Student: The target is an autotransporter-associated beta strand repeat-containing protein from Phyllobacteriaceae, possibly just one domain of it.

Target sequence: IVNSGTIRAGAGADAIGWLPSVTPTTGVIRLELQDGSQIFGNVVANATATTDRLRLSGTGFSILDGSIGSAGQYRNFDIFEKTGSGTWALTADNTATTNWDIQQGTLQLGNGGTSGSIIGDVVNAGTLAFNRSDVLTYGGVISGTGTVSQIGSGTTILTGANN

Starting nanobody: QVQLQESGGGLVQAGGSLRLSCAASGSSFRSYNMGWYRQAPGKLRELVAAIKATGGIAYADSVKGRFTISRDNAKNTVYLQMNSLKAEDTAVYYCNALFILGEERYDYWGQGTQVTVSS

Folding the sequences together gives this model.
Amino acid sequence: IVNSGTIRAGAGADAIGWLPSVTPTTGVIRLELQDGSQIFGNVVANATATTDRLRLSGTGFSILDGSIGSAGQYRNFDIFEKTGSGTWALTADNTATTNWDIQQGTLQLGNGGTSGSIIGDVVNAGTLAFNRSDVLTYGGVISGTGTVSQIGSGTTILTGANN
Amino acid sequence: QVQLQESGGGLVQAGGSLRLSCAASGSSFRSYNMGWYRQAPGKLRELVAAIKATGGIAYADSVKGRFTISRDNAKNTVYLQMNSLKAEDTAVYYCNALFILGEERYDYWGQGTQVTVSS
Repeated sequence: IVNSGTIRAGAGADAIGWLPSVTPTTGVIRLELQDGSQIFGNVVANATATTDRLRLSGTGFSILDGSIGSAGQYRNFDIFEKTGSGTWALTADNTATTNWDIQQGTLQLGNGGTSGSIIGDVVNAGTLAFNRSDVLTYGGVISGTGTVSQIGSGTTILTGANN
Repeated sequence: QVQLQESGGGLVQAGGSLRLSCAASGSSFRSYNMGWYRQAPGKLRELVAAIKATGGIAYADSVKGRFTISRDNAKNTVYLQMNSLKAEDTAVYYCNALFILGEERYDYWGQGTQVTVSS
């Protein structure tokens, strides 16, 4: 599934899922969010698979305001990628552990405020940016050849075993 | 790399309970998908329960409602609470850690712990 428009679920329904009435136990779910993507409602991937992918792509600037993880909006994904030359800003404070592969462009934590964070490791061939106005401590391991940037007015404290 | 050590197995009567623990050494435990597998003699190893780094939980149908997987990232430990045990639950139980980042996927396995359910 590649989305650059609006997807809206009815009240109490999932916006994207293996239609909960259908039990997808073997398929690979690949969700790519491009510029202008808006999803209202939960996106529920297969809890038993280990190959479900959430990809943030595009060439512009976009905000992902839903949280990721089993209690969040984007559930049961296993592979997390940032591709494309654009920027995705994560504005939810994610408490589930997600390991991100930044292949191109910028994955940005926050958008100038006091929210937007991840827990987990990052391999970075693009840019990992911190854009918060407060103090953020990030404990994940950052590896790869890409740039780590502090662009917000606040302070970012890196405590992981970075390479 | 991570090293895994299971404990808590043993002999128990049918209807009883056991709690398995798997202690992990090494870094980044919270970044691993953790799982319990079991293998009875003459059978293939099968998934019992999994708990992903993202918090997603899956169970084999044969253990749903009886087994509960949990993890404690501060203690680098994953648990399997096994209630209402049956003779068919007799097996060696293995802890598994799966790391996924980009194109890389690494599996690590413990040595196993024997669970024997007597009737």

How does the nanobody sit?

Tutor: All the structures and outcomes here come from computation, not from experiments. Numbering the nanobody sequentially, R30 and S31 in CDR1 hydrogen-bond to target T97, N99 and D121. In CDR2, K52 forms a salt bridge with target D78, while residues 53 to 55 make backbone hydrogen bonds to target T97 and S70. In CDR3, L101 rests on target N99, W100 and V123, and L98, I100 and R105 gather around target T50.

Student: Do the mutations A53->G and I100->V give better affinity than the starting design has?

Tutor: No, predicted affinity is far poorer. A53 lay against target T97, and I100 touched target T50 and bonded to N99 through its backbone. The variant has no reliable pose. Both side chains shrink, which may loosen the fit, but either could be responsible.

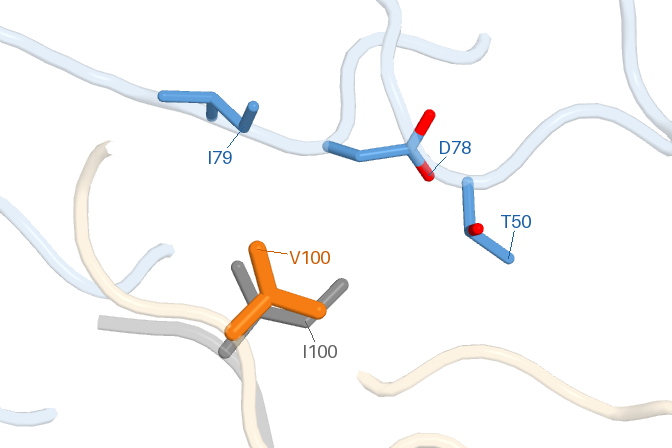
Binder I100->V near target T50, D78 and I79, with the old side chain gray, the new one orange and target residues blue. The close-ups each come from a single predicted structure, whose polar contacts are dashed; a bond that most other predictions lack is treated as absent in the text.

Student: Does binding rise after Y106->R?

Tutor: Yes, predicted binding rises, and this becomes the working design. Neither residue at this CDR3 position keeps a steady contact with the target, so the contacts leave the gain unexplained.

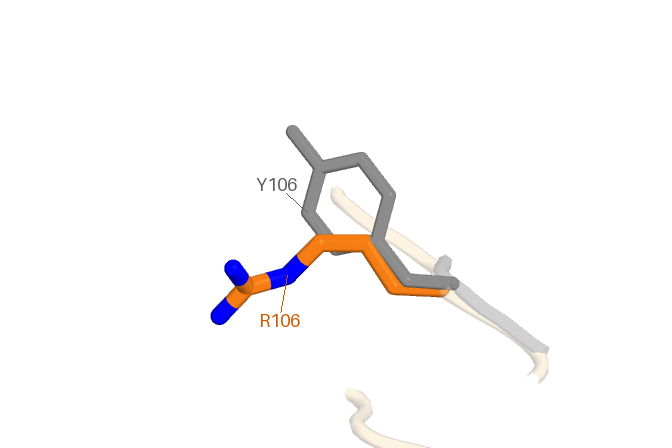
Binder Y106->R, with no target residue near enough to draw.

Student: Tell me plainly whether T54->S with L98->K helps or harms.

Tutor: It harms predicted binding. S54 keeps the backbone bond to target S70 and adds a bond to F77, but no longer leans on F80. K98 loses leucine's contact with target T50, and binder I100 and R105 also lose contacts there. Giving up nonpolar packing at both positions may be the cost.

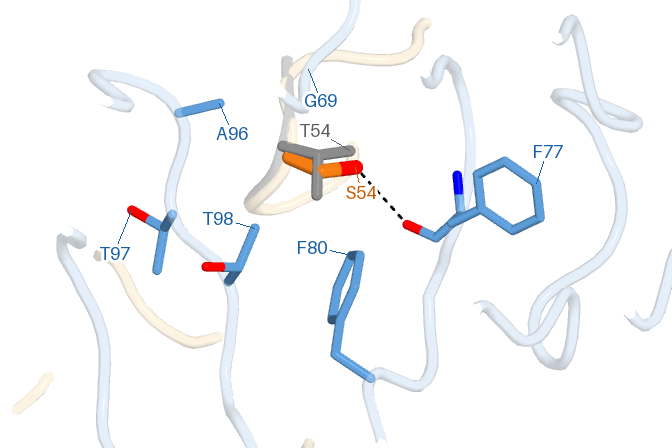
Binder T54->S among target F77, F80 and T97.

Student: Do A53->N and R105->V make this a better binder?

Tutor: No, a worse one, by prediction. N53 keeps alanine's contacts with target T97. Valine's side chain cannot make arginine's hydrogen bonds to target T50, and it loses steady contact altogether. That makes R105->V the likelier cause, though it isn't isolated.

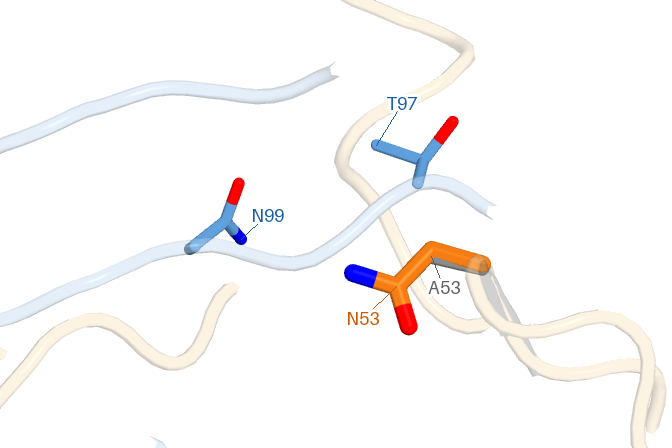
Binder A53->N beside target T97 and N99.

Student: Would L101->I help or hurt the interaction?

Tutor: Neither, really, in the prediction. Isoleucine stays on target N99, W100 and V123, trading D101 for D121 and V122. Meanwhile binder K52 loses contacts with target N46, A47 and N76. The patch seems to accept either hydrophobic shape, and the working design keeps leucine.

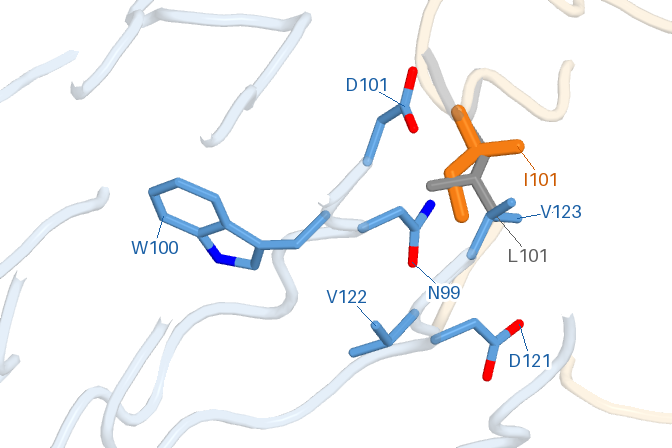
Binder L101->I against target N99, W100, D121, V122 and V123.

Student: Do I100->M and L101->Q give better affinity than the working design has?

Tutor: No, computed affinity is far poorer, and no dependable pose emerges. The original pair packed on target T50 and the patch around W100. Methionine is more flexible and glutamine brings a polar amide to a partly hydrophobic surface, so both could disturb that packing.

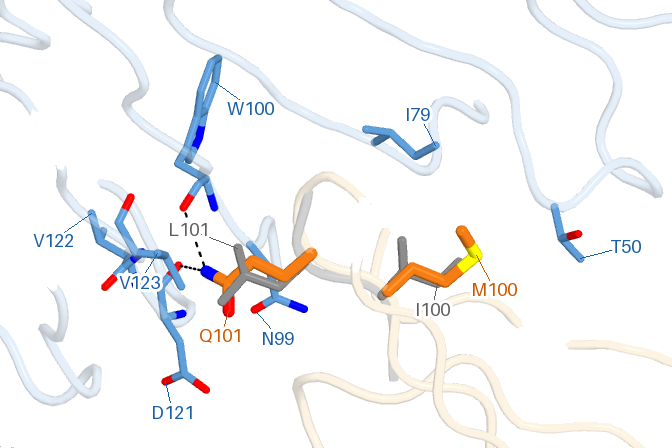
Binder I100->M and L101->Q with target T50, I79, N99, W100 and V123.

Student: Does binding rise after K52->F and R105->H?

Tutor: No, predicted binding falls sharply, leaving the pose uncertain. K52 paired with target D78 and bonded to the backbone of N46, A47, A49 and N76, which phenylalanine's ring cannot do. Histidine may also be too short to replace R105 at target T50.

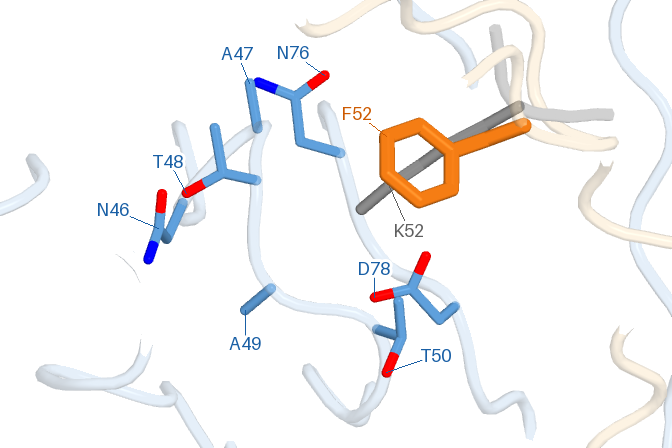
Binder K52->F near target N46, A47, A49, N76 and D78.

Student: Does A58->S with L101->Y help or harm?

Tutor: It harms predicted binding badly, and the model cannot place the binder reliably. A58 sat against target A47 and T48, and L101 against the W100 patch. A new hydroxyl at the first site or a bulky ring at the second might fit poorly.

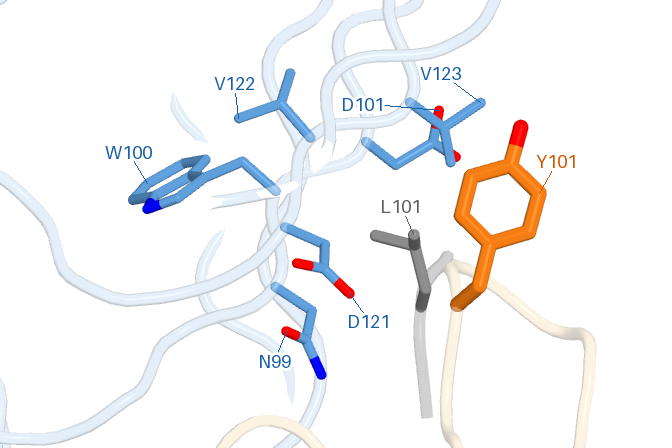
Binder L101->Y beside target N99, W100, D121 and V123.

Student: Does S31->N make a better binder?

Tutor: No, it's predicted to be about the same, so it isn't kept. Asparagine still hydrogen-bonds to target D121, but exchanges serine's bonds to N99 for packing on T97. That looks like an even trade.

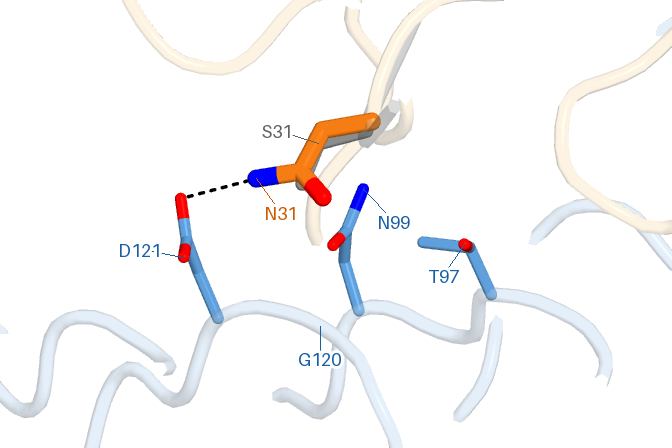
Binder S31->N among target T97, N99, G120 and D121.

Student: Would I100->M alone help or hurt?

Tutor: The prediction is that it hurts. Methionine still touches target T50, but the backbone bond to target N99 disappears, as do binder R105's bonds to T50. Isoleucine's branched shape may help hold CDR3 in place. The loss is milder than when L101->Q came too, suggesting that glutamine added its own penalty.

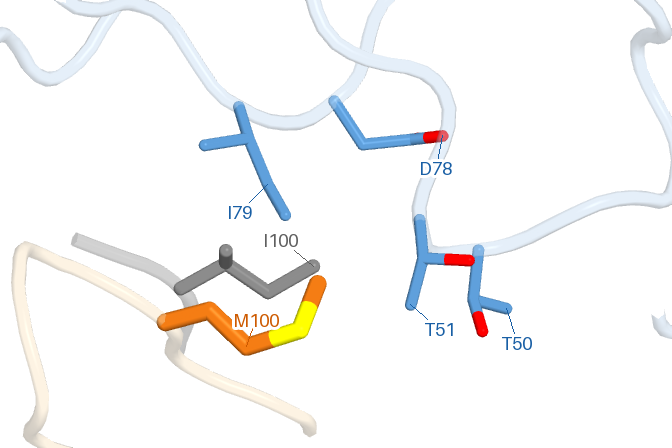
Binder I100->M near target T50, T51, D78 and I79.

Student: Do A58->Y and L101->K improve on the working design's affinity?

Tutor: No, expected affinity is far poorer, with no trustworthy pose. Tyrosine may crowd target A47 and T48, where alanine fitted. Lysine puts a charge where leucine packed on target W100 and V123, and the acidic residues nearby apparently don't rescue the pair.

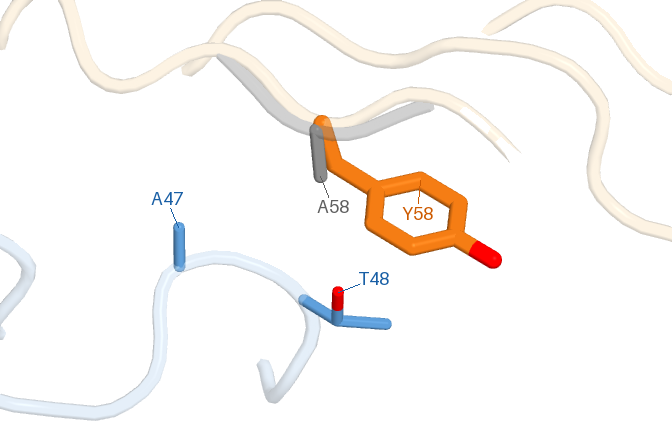
Binder A58->Y beside target A47 and T48, with the variant laid onto the earlier design's pose.

Student: Does binding rise after T54->S and R105->L?

Tutor: No, it falls steeply in the model, and the pose is unresolved. Serine lacks the methyl group that probably lets T54 pack on target F80, and leucine cannot supply R105's hydrogen bonds to target T50. Their shares of the loss can't be separated.

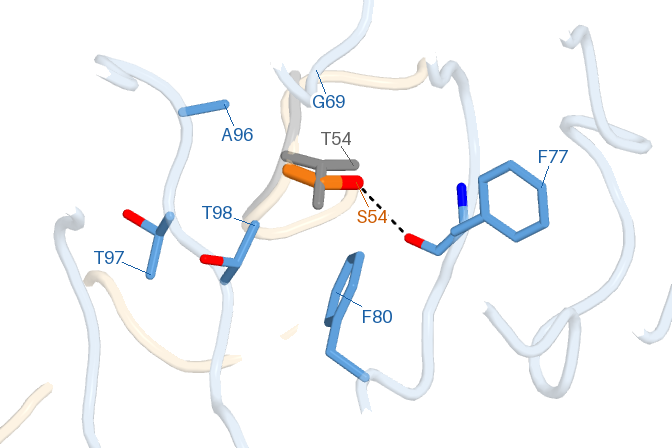
Binder T54->S near target G69, F77, F80 and A96.

Student: Plainly, does A53->N with L101->I help or harm?

Tutor: It helps predicted binding, and both mutations enter the working design. I101 again reaches target D121 and V122, while N53 holds target T97 just as alanine did. Since L101->I alone was neutral, asparagine seems to contribute, at least in this pairing, though its contacts don't show how.

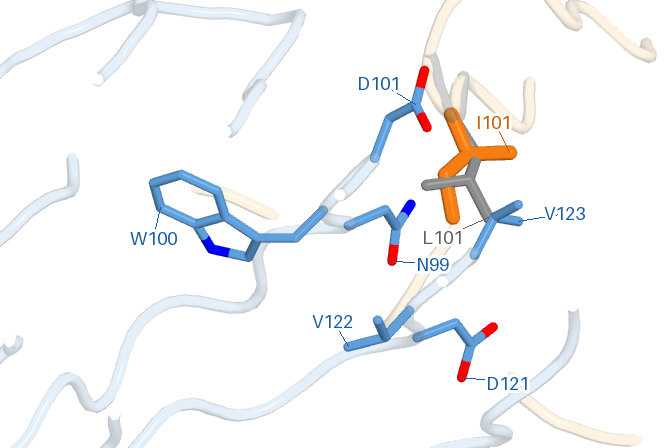
Binder L101->I with target N99, W100, D121, V122 and V123.

Student: Do K52->Y and I101->F make a better binder?

Tutor: No, a far worse one is predicted, without a credible pose. Tyrosine gives up K52's salt bridge to target D78, and phenylalanine may be too bulky for isoleucine's place against target W100 and V123. Either could account for it.

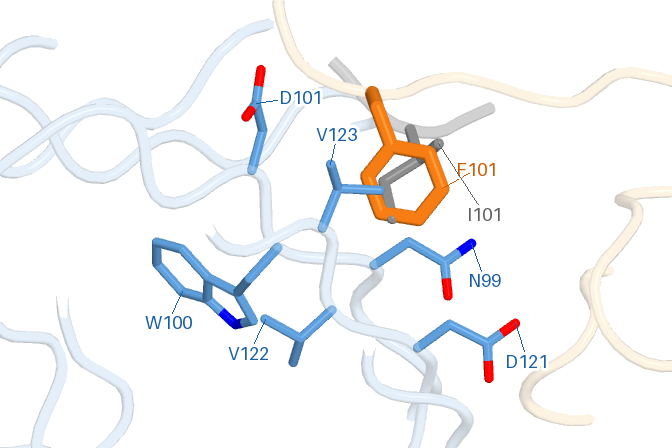
Binder I101->F beside target N99, W100, V122 and V123.

Student: Would L98->N with I101->E help or hurt?

Tutor: It is expected to hurt greatly, and no convincing pose is found. Hydrophobic side chains that packed on target T50 and the W100 patch both turn polar. Glutamate may also be repelled by target D101 and D121.

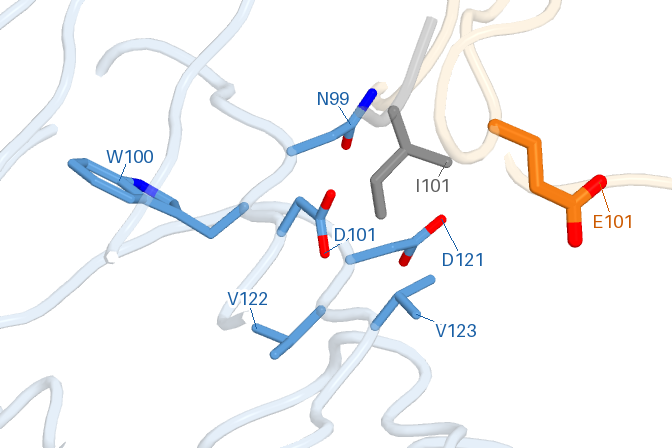
Binder I101->E near target W100, D101 and D121, with the variant laid onto the earlier design's pose.

Student: Do N33->S and G55->I give better affinity than the working design has?

Tutor: No, modelled affinity is far poorer. N33 only grazed target T50, and serine makes no lasting contact. I55 merely brushes target S70, losing glycine's backbone bond. Binder N53 and T54 lose their backbone bonds too, and T54 leaves target F80. Isoleucine may distort CDR2, although the mutations aren't separated.

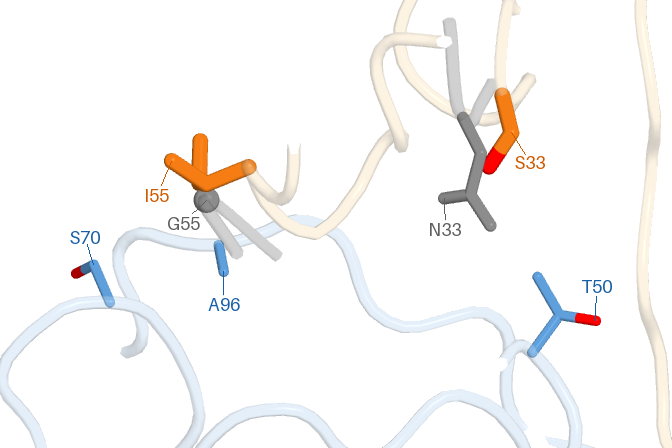
Binder N33->S and G55->I with target T50, S70 and A96.

Student: Does binding rise after S31->N and F99->Y?

Tutor: Yes, computed binding rises, and both are carried forward. N31 keeps the backbone bond to target N99, packs on T97 and bonds to D121. Y99 packs on target N99 as phenylalanine did, and its hydroxyl allows another bond to D121. S31->N was neutral earlier, which hints at tyrosine, but that was in a different design, so the credit stays with the pair.

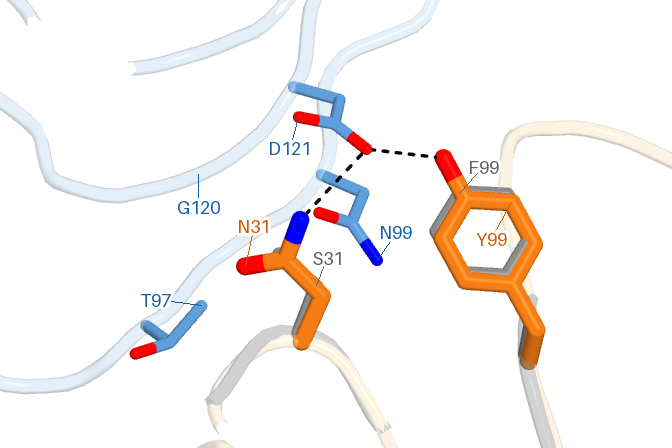
Binder S31->N and F99->Y around target T97, N99 and D121.

Student: Does N53->S help or harm?

Tutor: Neither, really, as predicted, so N53 stays. Serine keeps the packing and backbone bond with target T97 and adds another hydrogen bond to it, with no clear benefit. Either small polar residue seems to fit.

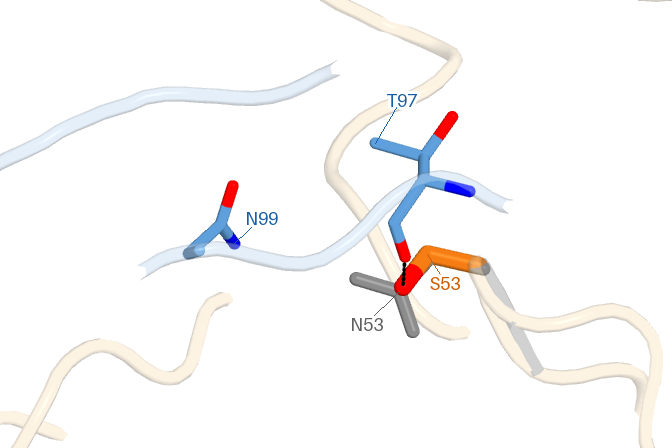
Binder N53->S beside target T97 and N99.

Student: Which design comes out best?

Tutor: The one carrying S31->N, A53->N, F99->Y, L101->I and Y106->R. It is predicted to bind far better than the start, with a confidently modelled interface.

Final sequence: QVQLQESGGGLVQAGGSLRLSCAASGSSFRNYNMGWYRQAPGKLRELVAAIKNTGGIAYADSVKGRFTISRDNAKNTVYLQMNSLKAEDTAVYYCNALYIIGEERRDYWGQGTQVTVSS

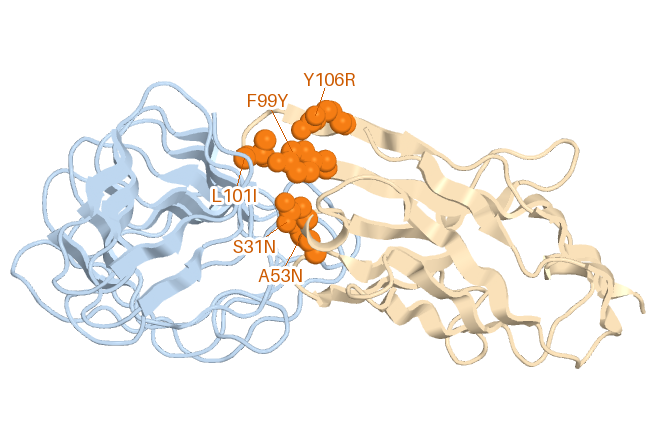
The final complex, with the target pale blue, the binder pale orange and the side chains that differ from the start as orange spheres.

Student: So what does this target want from a binder?

Tutor: The predictions favor hydrogen-bond donors at binder positions 31 and 99, asparagine and tyrosine, converging on target D121. They favor isoleucine or leucine at 101 against target W100 and V123. CDR2 does best with K52 facing target D78, asparagine or serine at 53, and T54 and G55, with the backbone bonded to target T97 and S70. A58 suits target A47 and T48. Around target T50 and N99, the preference is for L98, I100 and a hydrogen-bonding R105. Arginine at 106 is favored too, without a direct contact to explain it.

They disfavor methionine at 100. Variants also fare poorly with aromatics at 52, with aromatic, polar or charged residues at 101, with a bulky residue at 55, or with replacements at 54, 58, 98 or 105. Those all came as paired mutations, so each individual warning is an inference.